Client: A tryptophan sits on a strand in this site on the Bacillota ribosomal silencing factor RsfS, and my nanobody is meant to cover it.

The target is: MTLKEVIIAAIEEKKGANLTVCDFENQGYIVDAYLIADAPSIRQVAAIVDQIEESVKKAGYTIYRIEGGKESRWILVDCGDVVAHIFQTEERSVYQLERLWADACKQK

The starting nanobody is: QVQLVETGGGLVQPGGSLRLSCTASGFTFSASFMTWYRQAPGKQRELVAVIMIRINLTNYTDSVRGRFTISRDNTKNMVYLQMNSLKPEDTAVYYCTVPQRDSWGQGTQVTVSS

This is the structural model for those sequences.
Amino acid sequence: MTLKEVIIAAIEEKKGANLTVCDFENQGYIVDAYLIADAPSIRQVAAIVDQIEESVKKAGYTIYRIEGGKESRWILVDCGDVVAHIFQTEERSVYQLERLWADACKQK
Amino acid sequence: QVQLVETGGGLVQPGGSLRLSCTASGFTFSASFMTWYRQAPGKQRELVAVIMIRINLTNYTDSVRGRFTISRDNTKNMVYLQMNSLKPEDTAVYYCTVPQRDSWGQGTQVTVSS
Repeated sequence: MTLKEVIIAAIEEKKGANLTVCDFENQGYIVDAYLIADAPSIRQVAAIVDQIEESVKKAGYTIYRIEGGKESRWILVDCGDVVAHIFQTEERSVYQLERLWADACKQK
Repeated sequence: QVQLVETGGGLVQPGGSLRLSCTASGFTFSASFMTWYRQAPGKQRELVAVIMIRINLTNYTDSVRGRFTISRDNTKNMVYLQMNSLKPEDTAVYYCTVPQRDSWGQGTQVTVSS
């Protein structure tokens, strides 16, 4: 499984909602994709992030950094070529991160 | 302790330029996703620019695209906002943020008037 596929499966395993894939592979960036999802509570946000960490490591990929913690409404998981952004649902609406790259982002 | 300090605001005429700086400490700067926001009196906060520091992935809200440039200096733990072709509607307090840490600086005032 590719890194992107591993992370998507982890998000889906923990019932992440509104999964959006922002594809950067043809735009000259060193990152291949953003994966953006949300969940109704910070507890579920943390659970999704824990699943991503476990699945990425088991698949033999590296996690560069997890920014945010148990009380965060937005956690960033930097897996190198793919970066996951996991939001609490209301917090996602505040930033609308995928709108910045609207042409690159598609809801799955 | 996360600490963000914005500097570089001031009074400038329309068409002028300013460079804002954000000094960051208390967290791993190189791994951060940082933003600039602004808030004018009586208005909601507006996202201006974003940067993912490690990969230098940047973007801008439409109202500033082409006029403002966000950048970083990893050796100084600083984020900059170069503001060119300033307009009166750019008048606001500007804040740098680390959203995942719910962290905001004190802000720096930018006033664009003749």

How do they fit together?

Consultant: The structures and binding outcomes here are all computer predictions, not measurements. That tryptophan is target W74, met by binder F33 in CDR1 and P99 and Q100 in CDR3, numbering the nanobody sequentially. In CDR2, binder L57 lies against an aromatic cluster of target F24, Y29, Y34 and W101. Binder R54 and R101 form salt bridges with target D78 and E67, respectively. Each trial is compared with the parent sequence, the best design so far.

Client: Is binding impaired by V50Y?

Consultant: Yes, it's predicted to be impaired. Binder V50 in CDR2 rests on target L100, while tyrosine also reaches target L97 and W101. The ring may be too bulky to sit comfortably there, despite touching more.

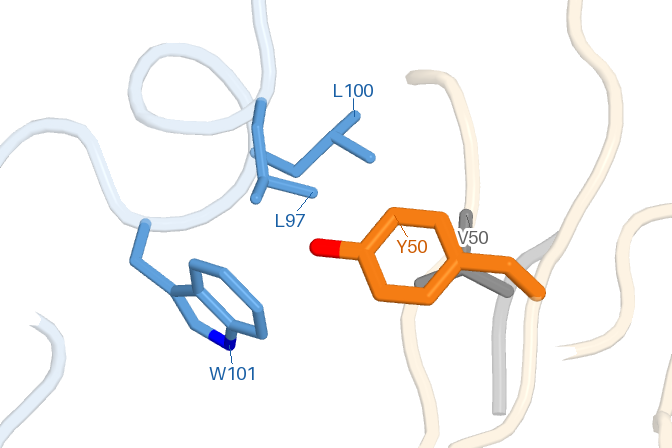
V50Y beside target L97, L100 and W101, with the old side chain gray, the new one orange and target residues blue. Only one of the repeated predictions is pictured each time, with dashes for its possible hydrogen bonds; a bond that most other predictions lack is treated as absent in the text.

Client: What's the likely effect of F33M?

Consultant: Likely a large loss in binding. The binder's phenylalanine spans target W74, L76, H85 and L97, and methionine keeps only W74 and L97. A broad, rigid ring presumably fills this space better than a flexible chain.

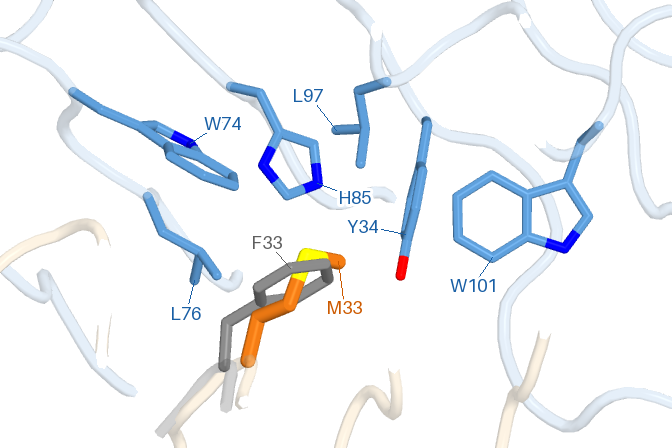
F33M with target W74, L76, H85 and L97.

Client: How would binding shift if the binder took on L57E/P99F?

Consultant: It would likely weaken. Binder E57 hydrogen-bonds to the backbone of target I30 but keeps only Y29 of the aromatic cluster. Binder F99 gives up proline's contacts with target W74 and Y95, and the nanobody shifts position. Either loss of hydrophobic packing could be responsible.

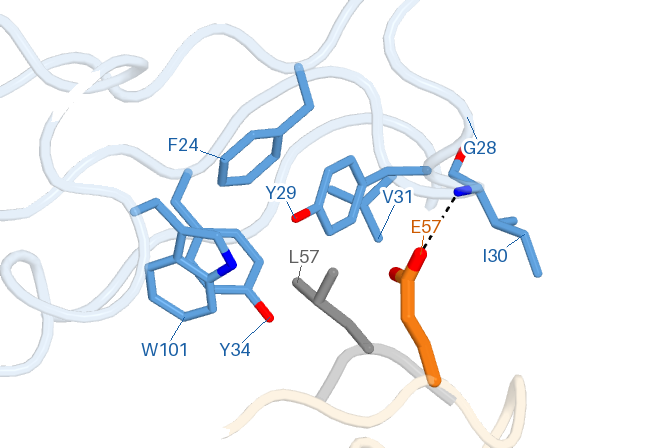
L57E among target F24, Y29, I30, Y34 and W101.

Client: So if I introduce R54L/L57Q, does binding go down?

Consultant: Yes, predicted binding drops sharply. No reliable bound arrangement emerges, so the new contacts are unknown. Leucine cannot keep the salt bridge to target D78, and glutamine probably suits the aromatic cluster poorly, but their effects can't be separated.

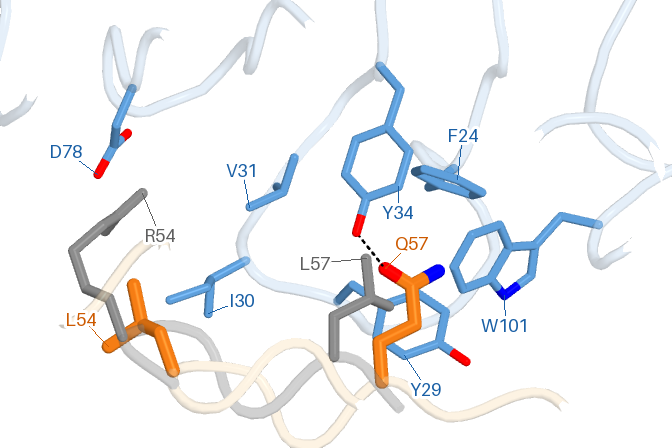
R54L/L57Q with target F24, Y29, Y34, D78 and W101.

Client: Any binding benefit from R54S/Q100V?

Consultant: None. It's a severe predicted liability, and the nanobody can't be placed with confidence. Serine removes the charge facing target D78. Valine lacks the reach and polar tip of binder Q100, which lies along target E67, W74 and L76. Either change might matter.

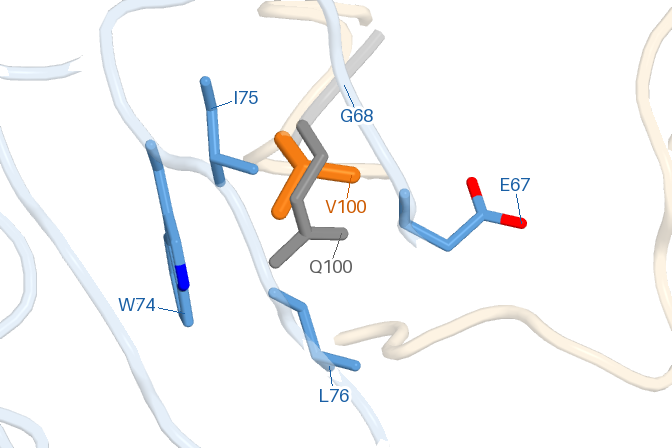
Q100V near target E67, W74 and L76.

Client: Which better describes the L57F variant: a stronger binder than the parent sequence, or a weaker one?

Consultant: A stronger binder, as modelled, and it becomes the parent sequence. Phenylalanine keeps leucine's contacts with target F24, Y29, Y34 and W101 and adds target V31. A larger, flat hydrophobic group plausibly fits better among those rings.

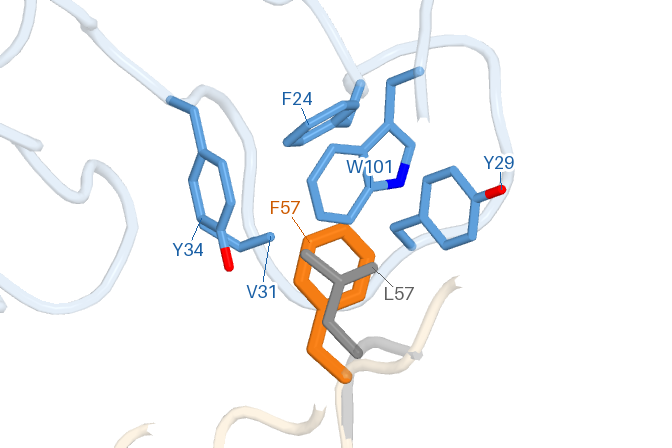
L57F among target F24, Y29, V31, Y34 and W101.

Client: Is binding impaired by T28W/S32N?

Consultant: Yes, impaired in the prediction. In CDR1, binder T28 grazes target R65, whereas tryptophan finds no lasting partner. Binder S32 only brushes target E67; asparagine gains a backbone hydrogen bond there and leans on target R65. Elsewhere, binder A31 loses target R65 and binder N59 stops packing against target L100, which may offset the gains.

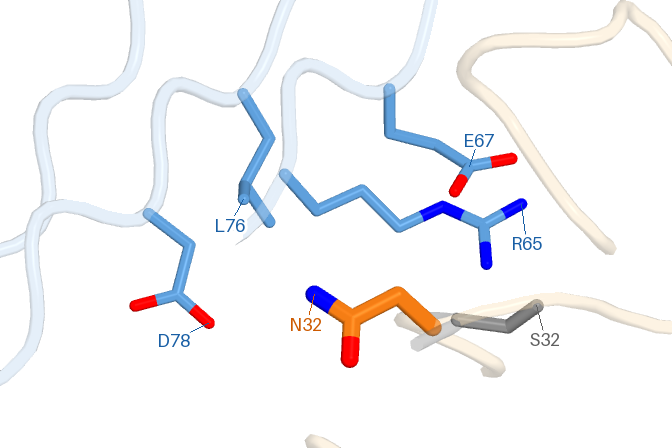
S32N near target R65 and E67.

Client: What's the likely effect of R54Y/N59W?

Consultant: Likely a large loss in binding, with no trustworthy structure to inspect. Tyrosine lacks the charge that pairs with target D78. Tryptophan adds considerable bulk where binder N59, in CDR2, hydrogen-bonds to the backbone of target L100. Both are plausible causes.

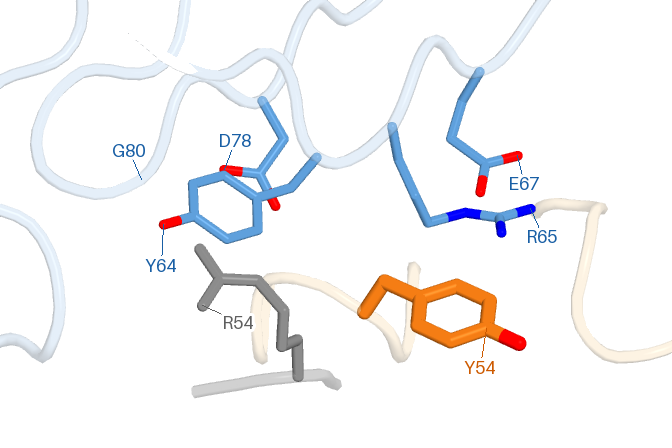
R54Y near target Y64, D78 and G80.

Client: How would binding shift with I55F/N59G?

Consultant: It would probably strengthen, so both substitutions enter the parent sequence. Binder F55 covers the same target loop residues as isoleucine, I30 and V31. Glycine gives up asparagine's hydrogen bond, but neighbouring binder T58 gains a backbone hydrogen bond to target W101, and binder framework residue L47 reaches target Y95. Glycine may let CDR2 settle differently, though neither substitution is tested alone.

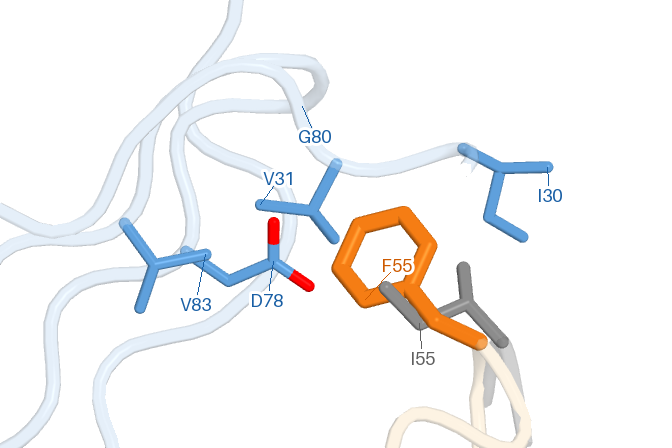
I55F beside target I30 and V31.

Client: So if I introduce F57K/Q100R, does binding go down?

Consultant: Yes, it's expected to drop steeply. Lysine loses target Y34 and brings a charge into the aromatic cluster. Binder R100 loses glutamine's packing across target E67, W74, I75 and L76, plus the backbone hydrogen bond to target S72. It sits instead near target R65, where like charges probably repel.

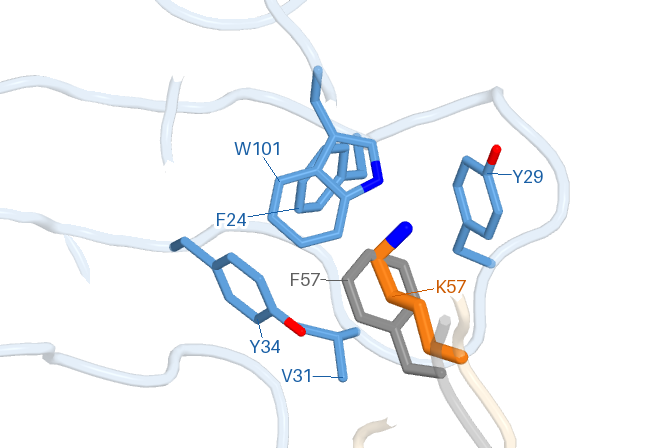
F57K among target F24, Y29, Y34 and W101.

Client: Any binding benefit from F57V/G59V?

Consultant: None. It's a major computed liability, and how the variant would dock is uncertain. Valine may be too short to span the target's aromatic cluster from binder position 57. At 59, it restricts the backbone and might crowd target L100 and W101, which glycine just skims.

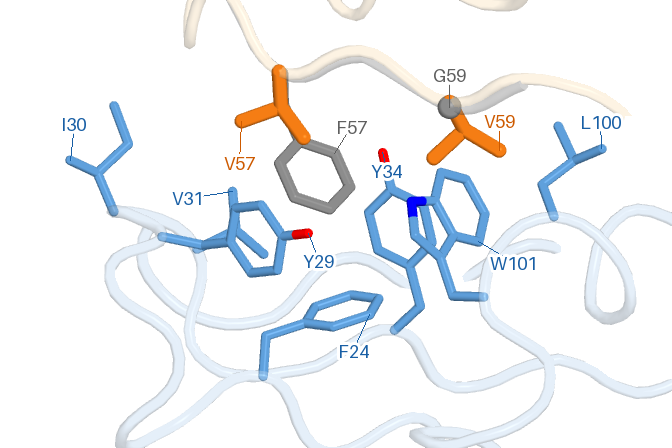
F57V/G59V laid onto the earlier design's pose, with target F24, Y29, Y34, L100 and W101.

Client: Is Q100G/R101Y a stronger binder than the parent sequence, or a weaker one?

Consultant: A much weaker one, by prediction. Glycine makes a backbone-to-backbone hydrogen bond with target W74 but has no side chain to replace glutamine's packing. Tyrosine loses arginine's salt bridge to target E67 and finds no stable contact. Together they appear to loosen CDR3's hold on the target's strands.

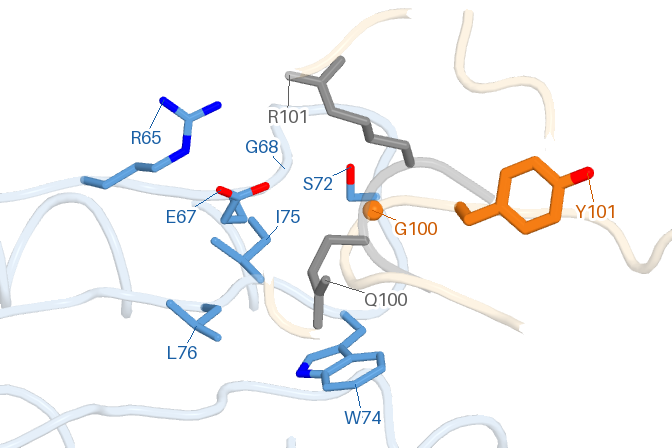
Q100G/R101Y with target R65, E67, S72, W74 and L76.

Client: Is binding impaired by F55S/G59N?

Consultant: Yes, predicted binding is badly impaired, and no dependable complex emerges. Serine removes the hydrophobic side chain covering target I30 and V31. Asparagine at binder position 59 is compatible with a defined interface in earlier designs, so I suspect the serine, though this trial doesn't isolate it.

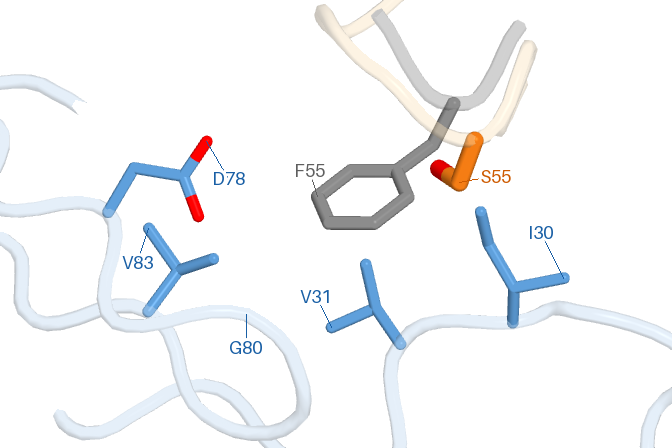
F55S beside target I30 and V31.

Client: What's the likely effect of A31E/F55I?

Consultant: Likely a gain in binding. The parent sequence now carries E31, F57 and G59, with I55 restored. Binder E31 rests against target R65 as alanine does, and isoleucine still covers target I30 and V31. Opposite charges might help, but no salt bridge appears, and the unchanged contacts don't explain the gain.

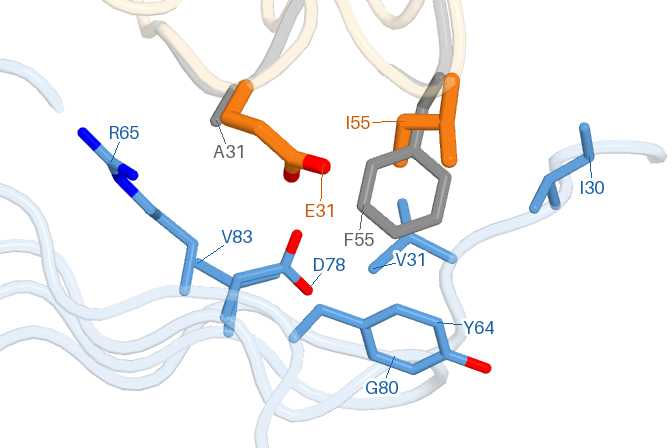
A31E/F55I with target I30, V31 and R65.

Client: How would binding shift if the binder took on E31I/F57L?

Consultant: It would likely weaken. Binder I31 loses target R65 and only grazes target E67, while binder L57 loses target V31. That agrees with the earlier preference for phenylalanine over leucine, although the isoleucine may contribute too.

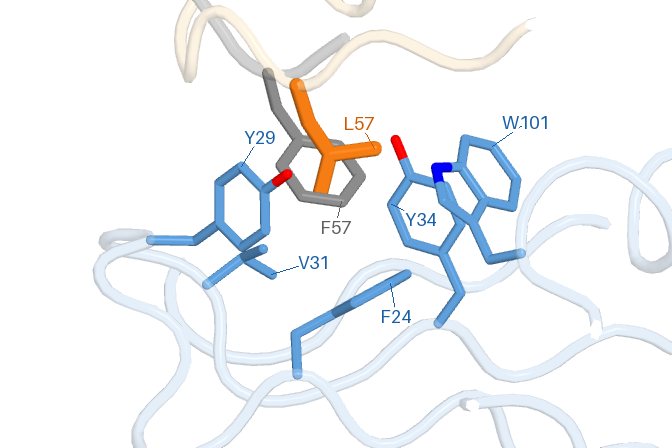
F57L among target F24, Y29, V31, Y34 and W101.

Client: So if I introduce E31L/T58V, does binding go down?

Consultant: No, it's predicted to hold about steady, and the parent sequence stays as it is. Leucine keeps the contact with target R65, suggesting that binder position 31 needn't be charged. Binder V58 retains the hydrogen bond to target W101, as makes sense for a bond made through the backbone.

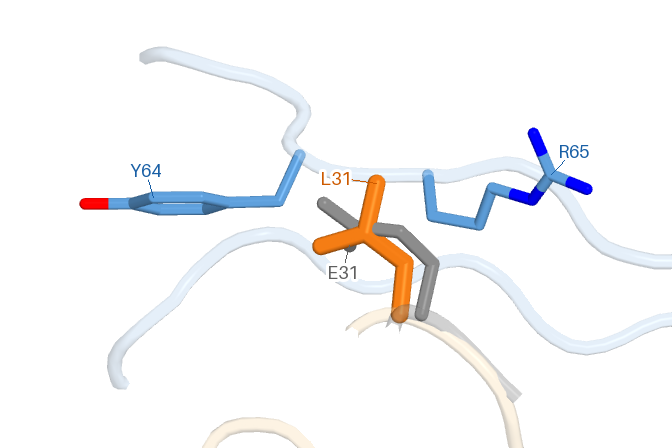
E31L beside target Y64 and R65.

Client: Any binding benefit from P99L?

Consultant: None. It's a predicted liability. Leucine keeps target W74 but trades target Y95 for E67 and L76. Next door, binder Q100 loses target W74 and I75 and its backbone hydrogen bond to target S72. Proline's rigidity probably holds CDR3 in a shape that positions that glutamine.

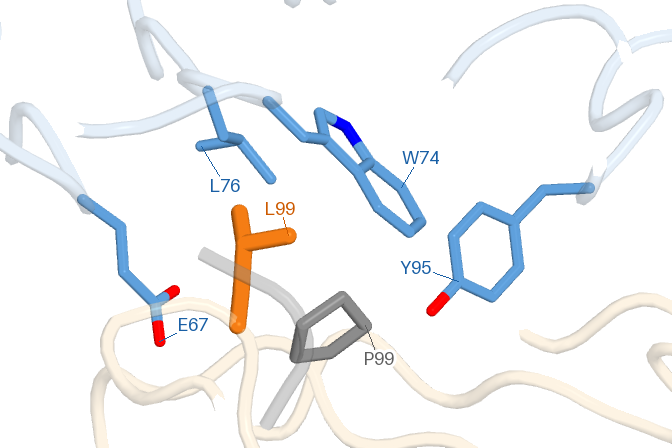
P99L with target E67, W74, L76 and Y95.

Client: Which design comes out best overall?

Consultant: The A31E/L57F/N59G variant, which is predicted to bind far better than the starting nanobody and has a confidently modelled interface.

Its sequence is: QVQLVETGGGLVQPGGSLRLSCTASGFTFSESFMTWYRQAPGKQRELVAVIMIRINFTGYTDSVRGRFTISRDNTKNMVYLQMNSLKPEDTAVYYCTVPQRDSWGQGTQVTVSS

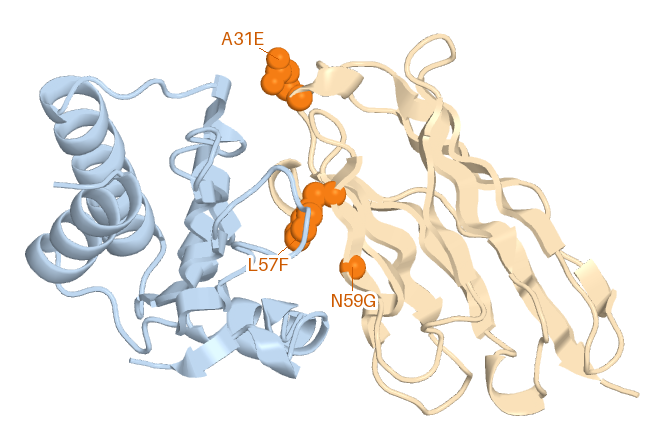
The whole final complex, with the target pale blue, the binder pale orange and the side chains that differ from the start as orange spheres.

Client: What does this target want from a binder?

Consultant: The predictions favor phenylalanine at binder position 33, against target W74, L76, H85 and L97, and at 57, in the target's aromatic cluster. They also favor proline over leucine at binder position 99, and compact valine over tyrosine at 50. Single substitutions support each of these choices.

The rest comes from paired substitutions and is less certain. The predictions favor keeping binder R54 and R101 opposite target D78 and E67, and binder Q100 along target W74. Binder position 55 seems to need a hydrophobic side chain over target I30 and V31, while glycine suits 59. Binder position 31 can meet target R65 with either glutamate or leucine.

They disfavor charged, polar or small side chains at binder position 57, as well as the variants that remove either salt bridge. Added bulk calls for care, because a side chain can touch more of the target while costing its neighbours their contacts.